Shaping a minibinder against an MPN domain protein

The target is an MPN domain-containing protein from Sphingomonadales, or possibly one domain of it: MQVMLSSALHAQMLALAEVAHPHECCGLLFGDDGAIRRMQPVANVSDTPDRAFEIDPAALIAAERAMRQGGERLIGHYHSHPNGRAEPSPCDAASAAADGRLWLVIAGRAITGWRAQSAGALLGRFDPVDLVLAD

The starting binder has 93 residues: SNNRGRKLEITVKIIKDDGDLNITLKIGDWEKKARVLAPVTTESIEEAAKELIDAVQAAIDAGEEADSNDEADDLEVIEDYLIKIMSKVAFGQ

Predicted complex (target, then binder):
Amino acid sequence: MQVMLSSALHAQMLALAEVAHPHECCGLLFGDDGAIRRMQPVANVSDTPDRAFEIDPAALIAAERAMRQGGERLIGHYHSHPNGRAEPSPCDAASAAADGRLWLVIAGRAITGWRAQSAGALLGRFDPVDLVLAD
Amino acid sequence: SNNRGRKLEITVKIIKDDGDLNITLKIGDWEKKARVLAPVTTESIEEAAKELIDAVQAAIDAGEEADSNDEADDLEVIEDYLIKIMSKVAFGQ
């Protein structure tokens, strides 16, 4: 399964993760089933931002309202792992609904993509996605 | 005092204590607490989230919450968020 994103978005994700280090950064992803078209950085509201992320729920509400009004489709989120692990953690799997949404993980110079599934290959939740740079 | 930005303020705090979850949901100046007793299950988390959302709805109906940005359409988003964060705390380690 392939999901496309521009080289500009890819570079922006890496830069945001670098600036946030040693904290996790996070944000929302908009597009469709085959393409990430826009990212929206959001505050990491976790009490322990060096090892966890939590998306500001006000940002989630705003994104859902916009989608209900005919705006961009919220397709997932990204977050970074300052510890360098380029895949979802057990903590990520515990919080993930099996909703088919994208989870992008940024670690060092790597970005990996995953879909949250009811019987995914990783941790019983995540199936890998082929991220393809496309301009 | 809250004129700047006019944004919805939502805070969820969860403390795991001896296996139990203690949840505080704040919306602006309104707050509600709930507790999920061990053993924590997916079902008890969903029940607690619904209990908290029912309390939000009751506060809206009574006019106790500052209201205006009406959370009725937003309650599903808040409920899903509560389930997500409780699951992370209960099962994420």

The site on the target includes a helix bearing nonpolar P57, L60 and I61 and charged E64, R65 and R68, a loop with F53, E54 and I55, and a helical stretch with C91, A94 and S95. The binder meets it mainly through its second helix.

All structures and outcomes here are computed, and nothing has been measured. Each step changes binder residues in the best design so far and is compared with that design. Changes carry forward only where stated.

On the second helix, K84 rests against target S95, and S87 grazes target A94. What do K84R and S87Q do together?

Prediction: A large loss, with no reliable placement of the binder. Either change could be responsible.

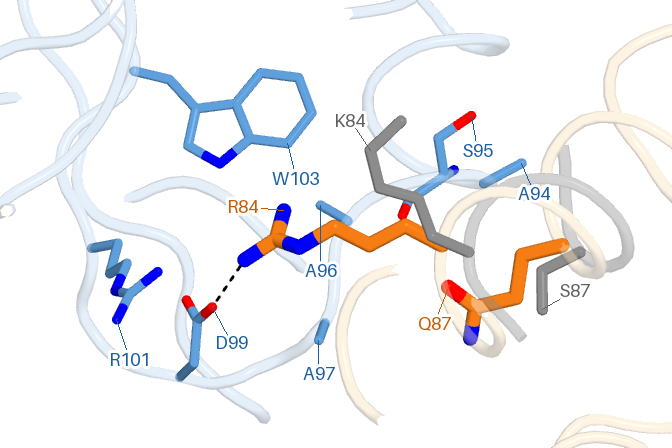
K84R and S87Q near target A94, S95 and D99, with old side chains gray, new ones orange and target residues blue. The close-ups each come from a single predicted structure, whose polar contacts are dashed; the text counts only contacts that most of the models share.

D74, earlier in that helix, touches target I61 and forms salt bridges with target R65 and R68. How does D74E fare?

Prediction: Modelled affinity falls sharply, and the complex becomes uncertain. Glutamate keeps the charge but adds a methylene group, so reach probably matters here.

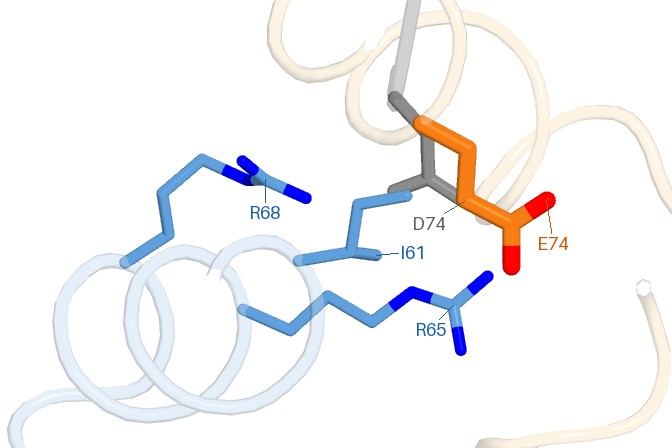
D74E with target I61, R65 and R68.

I85, on the same helix, lies against target E54. What follows from I85F?

Prediction: The modelled interface deteriorates badly, leaving no dependable arrangement. The larger ring may be hard to accommodate in this version of the binder.

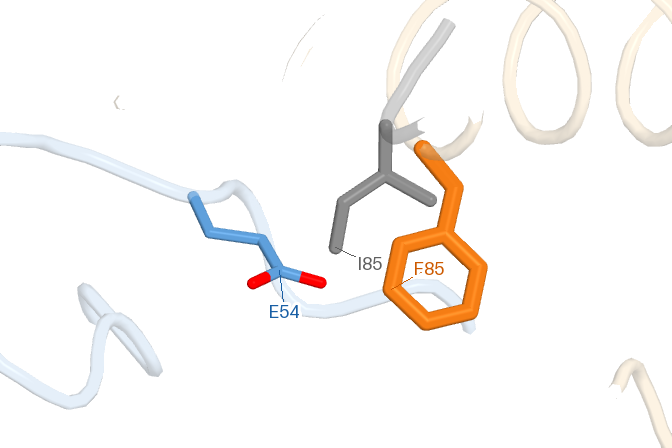
I85F beside target E54.

D74 pairs with the target's arginines. Farther along the helix, K88 forms a salt bridge with target E54, hydrogen bonds to the target's F53 backbone, and touches target C91 and S95. What about D74G with K88S?

Prediction: A large loss, without a convincing complex. Removing charged partners at both ends of the helix is a plausible cause, though the two effects cannot be separated.

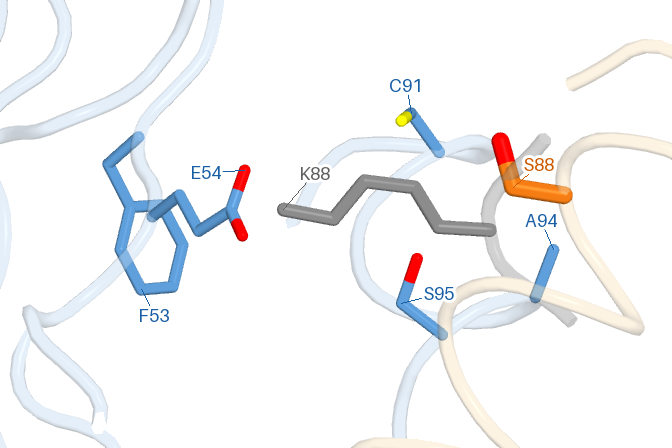
K88S among target F53, E54, C91 and S95.

S87 only brushes target A94. What does S87R do?

Prediction: Computed affinity drops steeply. The binder's position is unresolved, and serine's faint contact does not explain why.

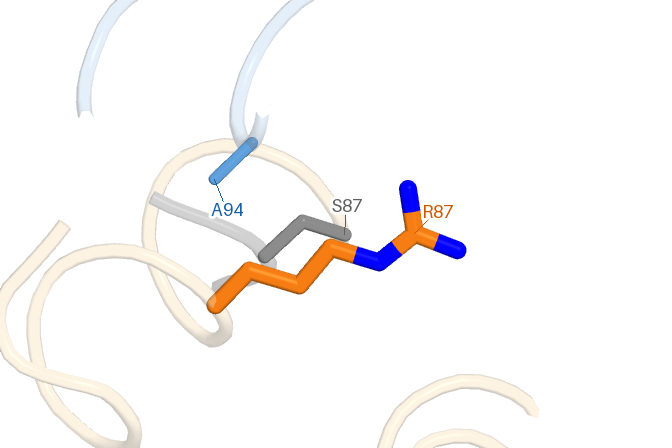
S87R beside target A94.

K84 leans on target S95. How does K84T compare?

Prediction: It is expected to weaken binding greatly, and no trustworthy complex emerges. Threonine branches close to the backbone, which may fit poorly at this point in the helix.

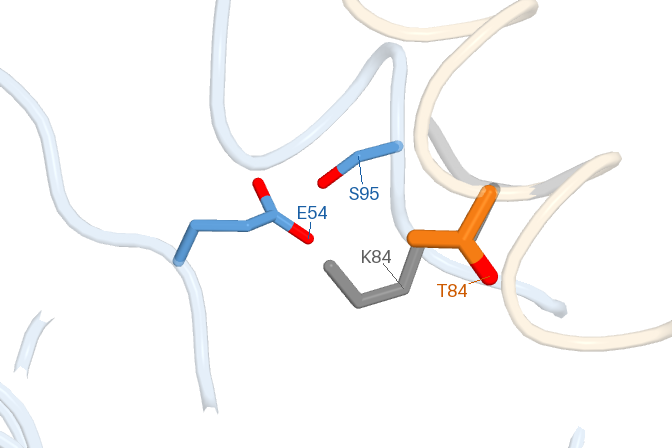
K84T with target E54 and S95.

I85 meets target E54, and S87 skims target A94. What happens when I85F and S87R are combined?

Prediction: Modelled affinity rises greatly, and both changes carry forward. F85 lies against target E54, R87 hydrogen bonds to the target's A94 backbone, and binder K84 gains a salt bridge with target D99. Each change alone gives a large predicted loss, so the benefit belongs to the pair. Perhaps together they seat the helix in a way neither can support separately.

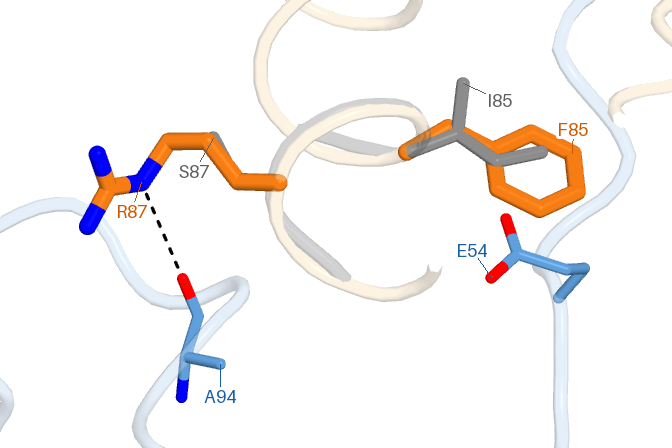
I85F and S87R with target E54 and A94.

K88 links the target's F53 backbone and E54 to its C91 and S95. What is the effect of K88T?

Prediction: A large loss, with the binder's placement in doubt. Threonine is short and uncharged, so it presumably cannot reproduce lysine's bonds to the target loop.

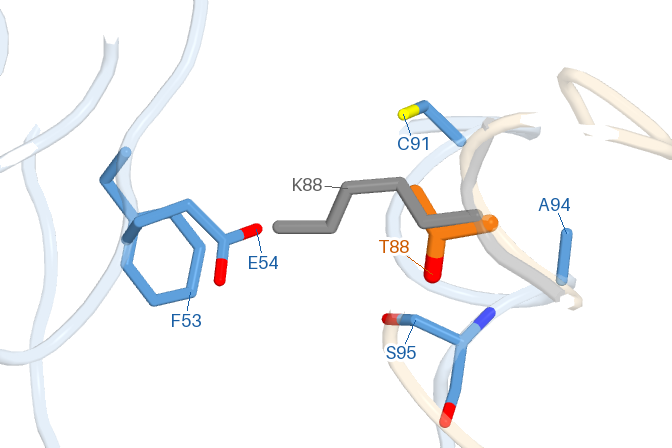
K88T among target F53, E54, C91 and S95.

I10, on the first strand, touches target P57 and I61. Y81, on the second helix, contacts target P57 and L60 and hydrogen bonds to the target's E54 and I55 backbone. What do I10V and Y81F bring?

Prediction: The modelled interface deteriorates severely, and no clear binding mode remains. Phenylalanine lacks tyrosine's hydrogen-bonding hydroxyl, a likely cost, but the smaller valine may contribute too.

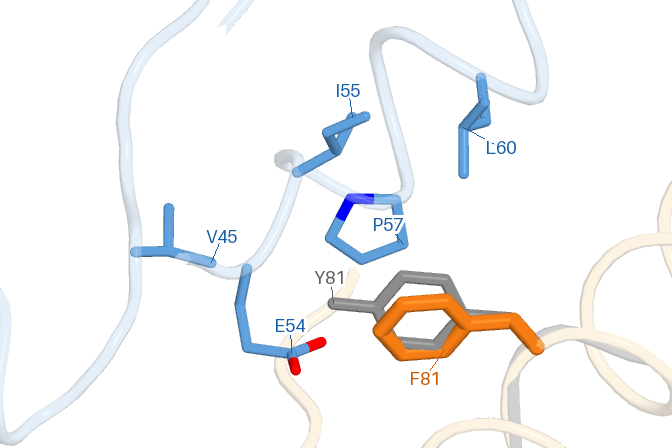
Y81F with target E54, I55, P57 and L60.

K84 now forms a salt bridge with target D99. Where does K84G lead?

Prediction: Computed affinity rises, and G84 is kept. Glycine hardly touches target S95, while binder I10 gains contact with target A58 and binder Y81 loses target L60. The salt bridge appears dispensable. Having no side chain may let the helix settle where threonine would not, although K84T belongs to an earlier background.

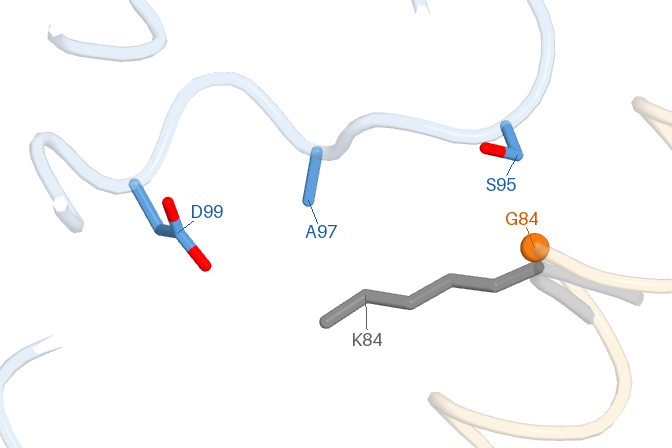
K84G near target S95, A97 and D99.

D73, early in the second helix, lies against target R68 and forms a salt bridge with it, while F85 contacts target E54. How do D73L and F85Y fare?

Prediction: A large loss. L73 has no lasting target contact, and binder D70 also loses its salt bridge to target R68. Y85 still meets target E54, against which binder K88 now packs too. Lost charge pairing or the added hydroxyl could be to blame.

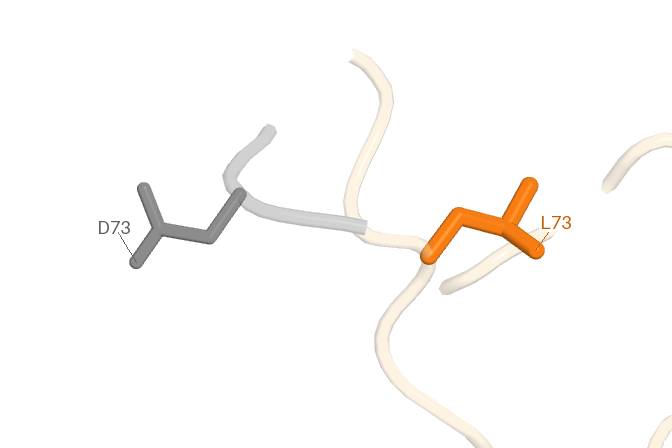
D73L, with no target residue near enough to draw.

I10 sits against target P57, A58 and I61, and D73 pairs with target R68. What comes of I10R with D73Y?

Prediction: Expected affinity falls steeply, and the complex is poorly defined. A charge facing that nonpolar patch is probably costly, though this step does not isolate it.

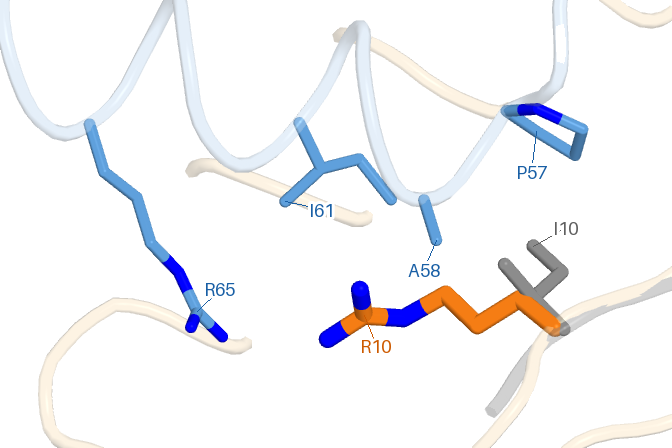
I10R with target P57, A58, I61 and R65.

I78, in the second helix, touches target I61, while Y81 bonds to the target's E54 and I55 and rests on its P57. What do I78Q and Y81I do?

Prediction: They are expected to weaken binding greatly, with no credible placement. One puts a polar group against a nonpolar surface and the other removes both ring and hydroxyl, so either could account for it.

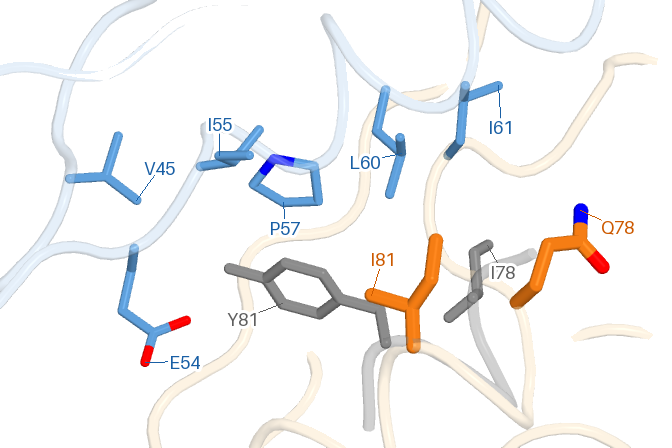
Y81I and I78Q with target E54, I55, P57 and I61.

D70, in a binder loop, forms a salt bridge with target R68. What is the result of D70L?

Prediction: The modelled interface improves, and L70 carries forward. Leucine only brushes target I61 and R65, and binder I10 loses target A58 and I61, but binder E71 now pairs with target R68. The loop may rearrange so that a neighbouring acid takes over the salt bridge.

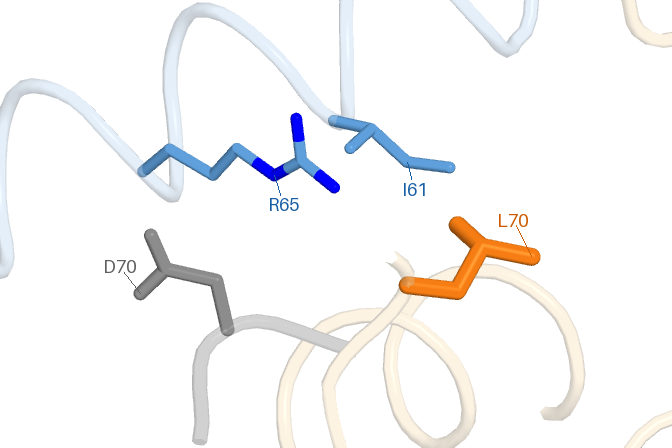
D70L near target I61 and R65.

In the same loop, N69 hydrogen bonds through its backbone to target R65. How does N69E compare?

Prediction: Computed affinity is essentially unchanged, so N69 stays. Glutamate makes the same backbone bond, which likely explains why the side chain matters little.

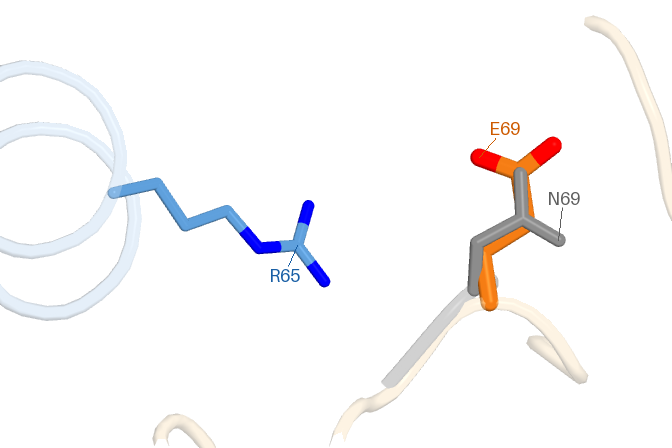
N69E beside target R65.

D74 touches target I61 and R65 and pairs with both target arginines, while G84 grazes target S95. What about D74V with G84N?

Prediction: Modelled affinity falls. V74 keeps the packing without the salt bridges, N84 rests on target S95, and binder Y81 loses its bond to target E54. New contacts from binder I10 to target A58 and I61, and from binder E71 to target R65, apparently do not compensate. The missing charge is a reasonable suspect, but N84 may share the blame.

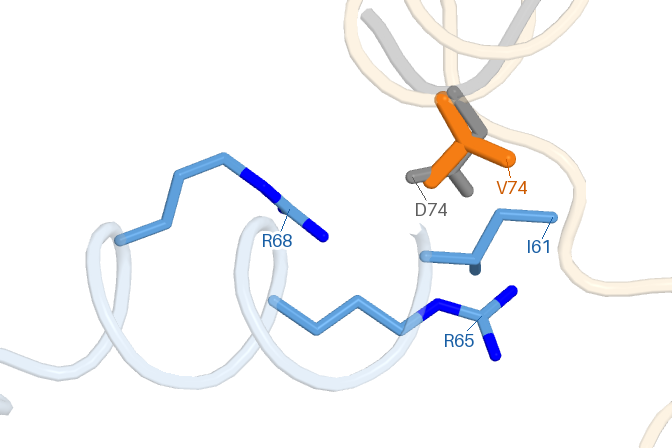
D74V with target I61, R65 and R68.

Binder loop residue D67 has no persistent target contact, and I78 lies against target I61. What follows from D67V and I78L?

Prediction: A gain, and both changes are kept. V67 makes no lasting contact either, L78 scarcely reaches target I61, and binder L8 loses its contact with that residue. The contacts do not explain the improvement.

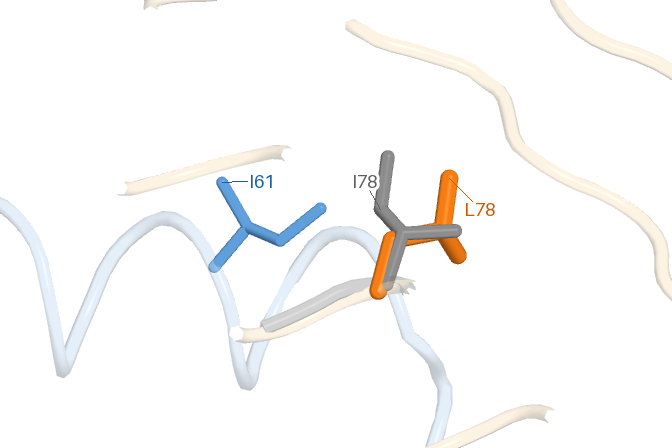
I78L beside target I61.

I14, on the first strand, makes no regular contact with the target, while D73 pairs with target R68. How do I14V and D73L fare?

Prediction: Expected affinity holds about level, and neither change is kept. V14 remains out of contact, and L73 touches target R68 without a salt bridge. This suggests F85Y as the cause of the earlier loss involving D73L, though the surrounding sequence differs.

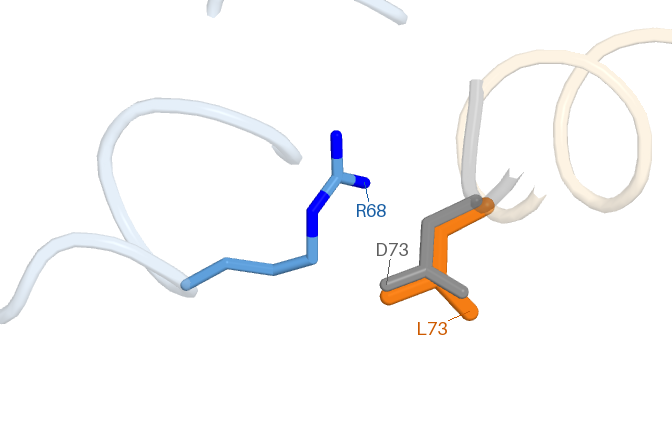
D73L beside target R68.

K88 still bonds to the target's F53 backbone and E54 and lies along its C91 and S95. What does K88I do?

Prediction: A large loss. Isoleucine retains the packing against target C91 and S95 but makes neither polar bond, which points to lysine's charged tip as the important part.

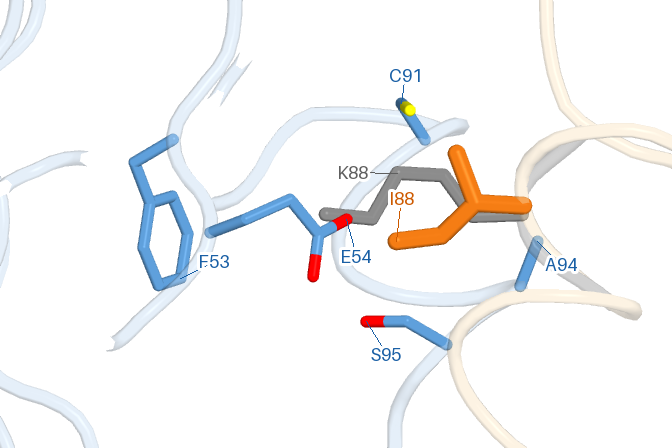
K88I among target F53, E54, C91 and S95.

The best design overall carries D67V, D70L, I78L, K84G, I85F and S87R. It has a confidently modelled interface and is predicted to bind far better than the start.

Its sequence is: SNNRGRKLEITVKIIKDDGDLNITLKIGDWEKKARVLAPVTTESIEEAAKELIDAVQAAIDAGEEAVSNLEADDLEVLEDYLIGFMRKVAFGQ

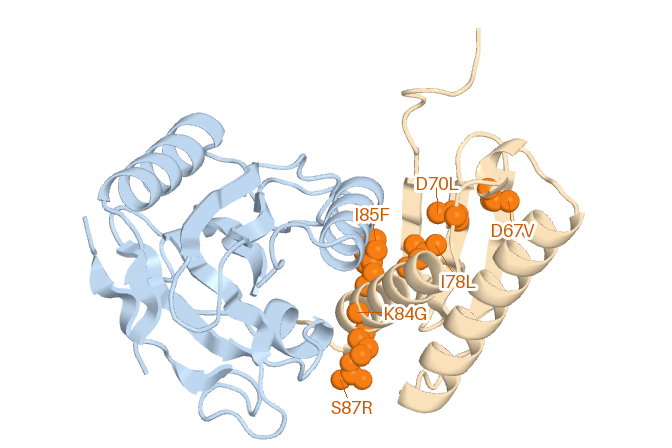
The final complex, with the target pale blue, the binder pale orange and side chains that differ from the start as orange spheres.

The predictions favor a helix with a nonpolar middle and polar anchors at either end. Binder V77 covers target L60 and I61, while binder L8 and I10 meet target A58 and P57. At one end, binder position 74 is best as aspartate facing target R65 and R68, supported by binder E71. At the other, position 88 favors lysine reaching target F53 and E54. Between them, binder Y81 bonds to the target loop, although its replacements are seen only alongside other changes. Binder F85 and R87 help as a pair, and glycine suits position 84 once they are present.

The predictions argue against lengthening binder D74, removing the charge of K88, or introducing F85 or R87 alone. More tentatively, they disfavor losing the hydroxyl at binder position 81, adding one at 85, or placing a charge at 10. Not every salt bridge needs preserving: those from binder D70 and K84 can go with a predicted gain.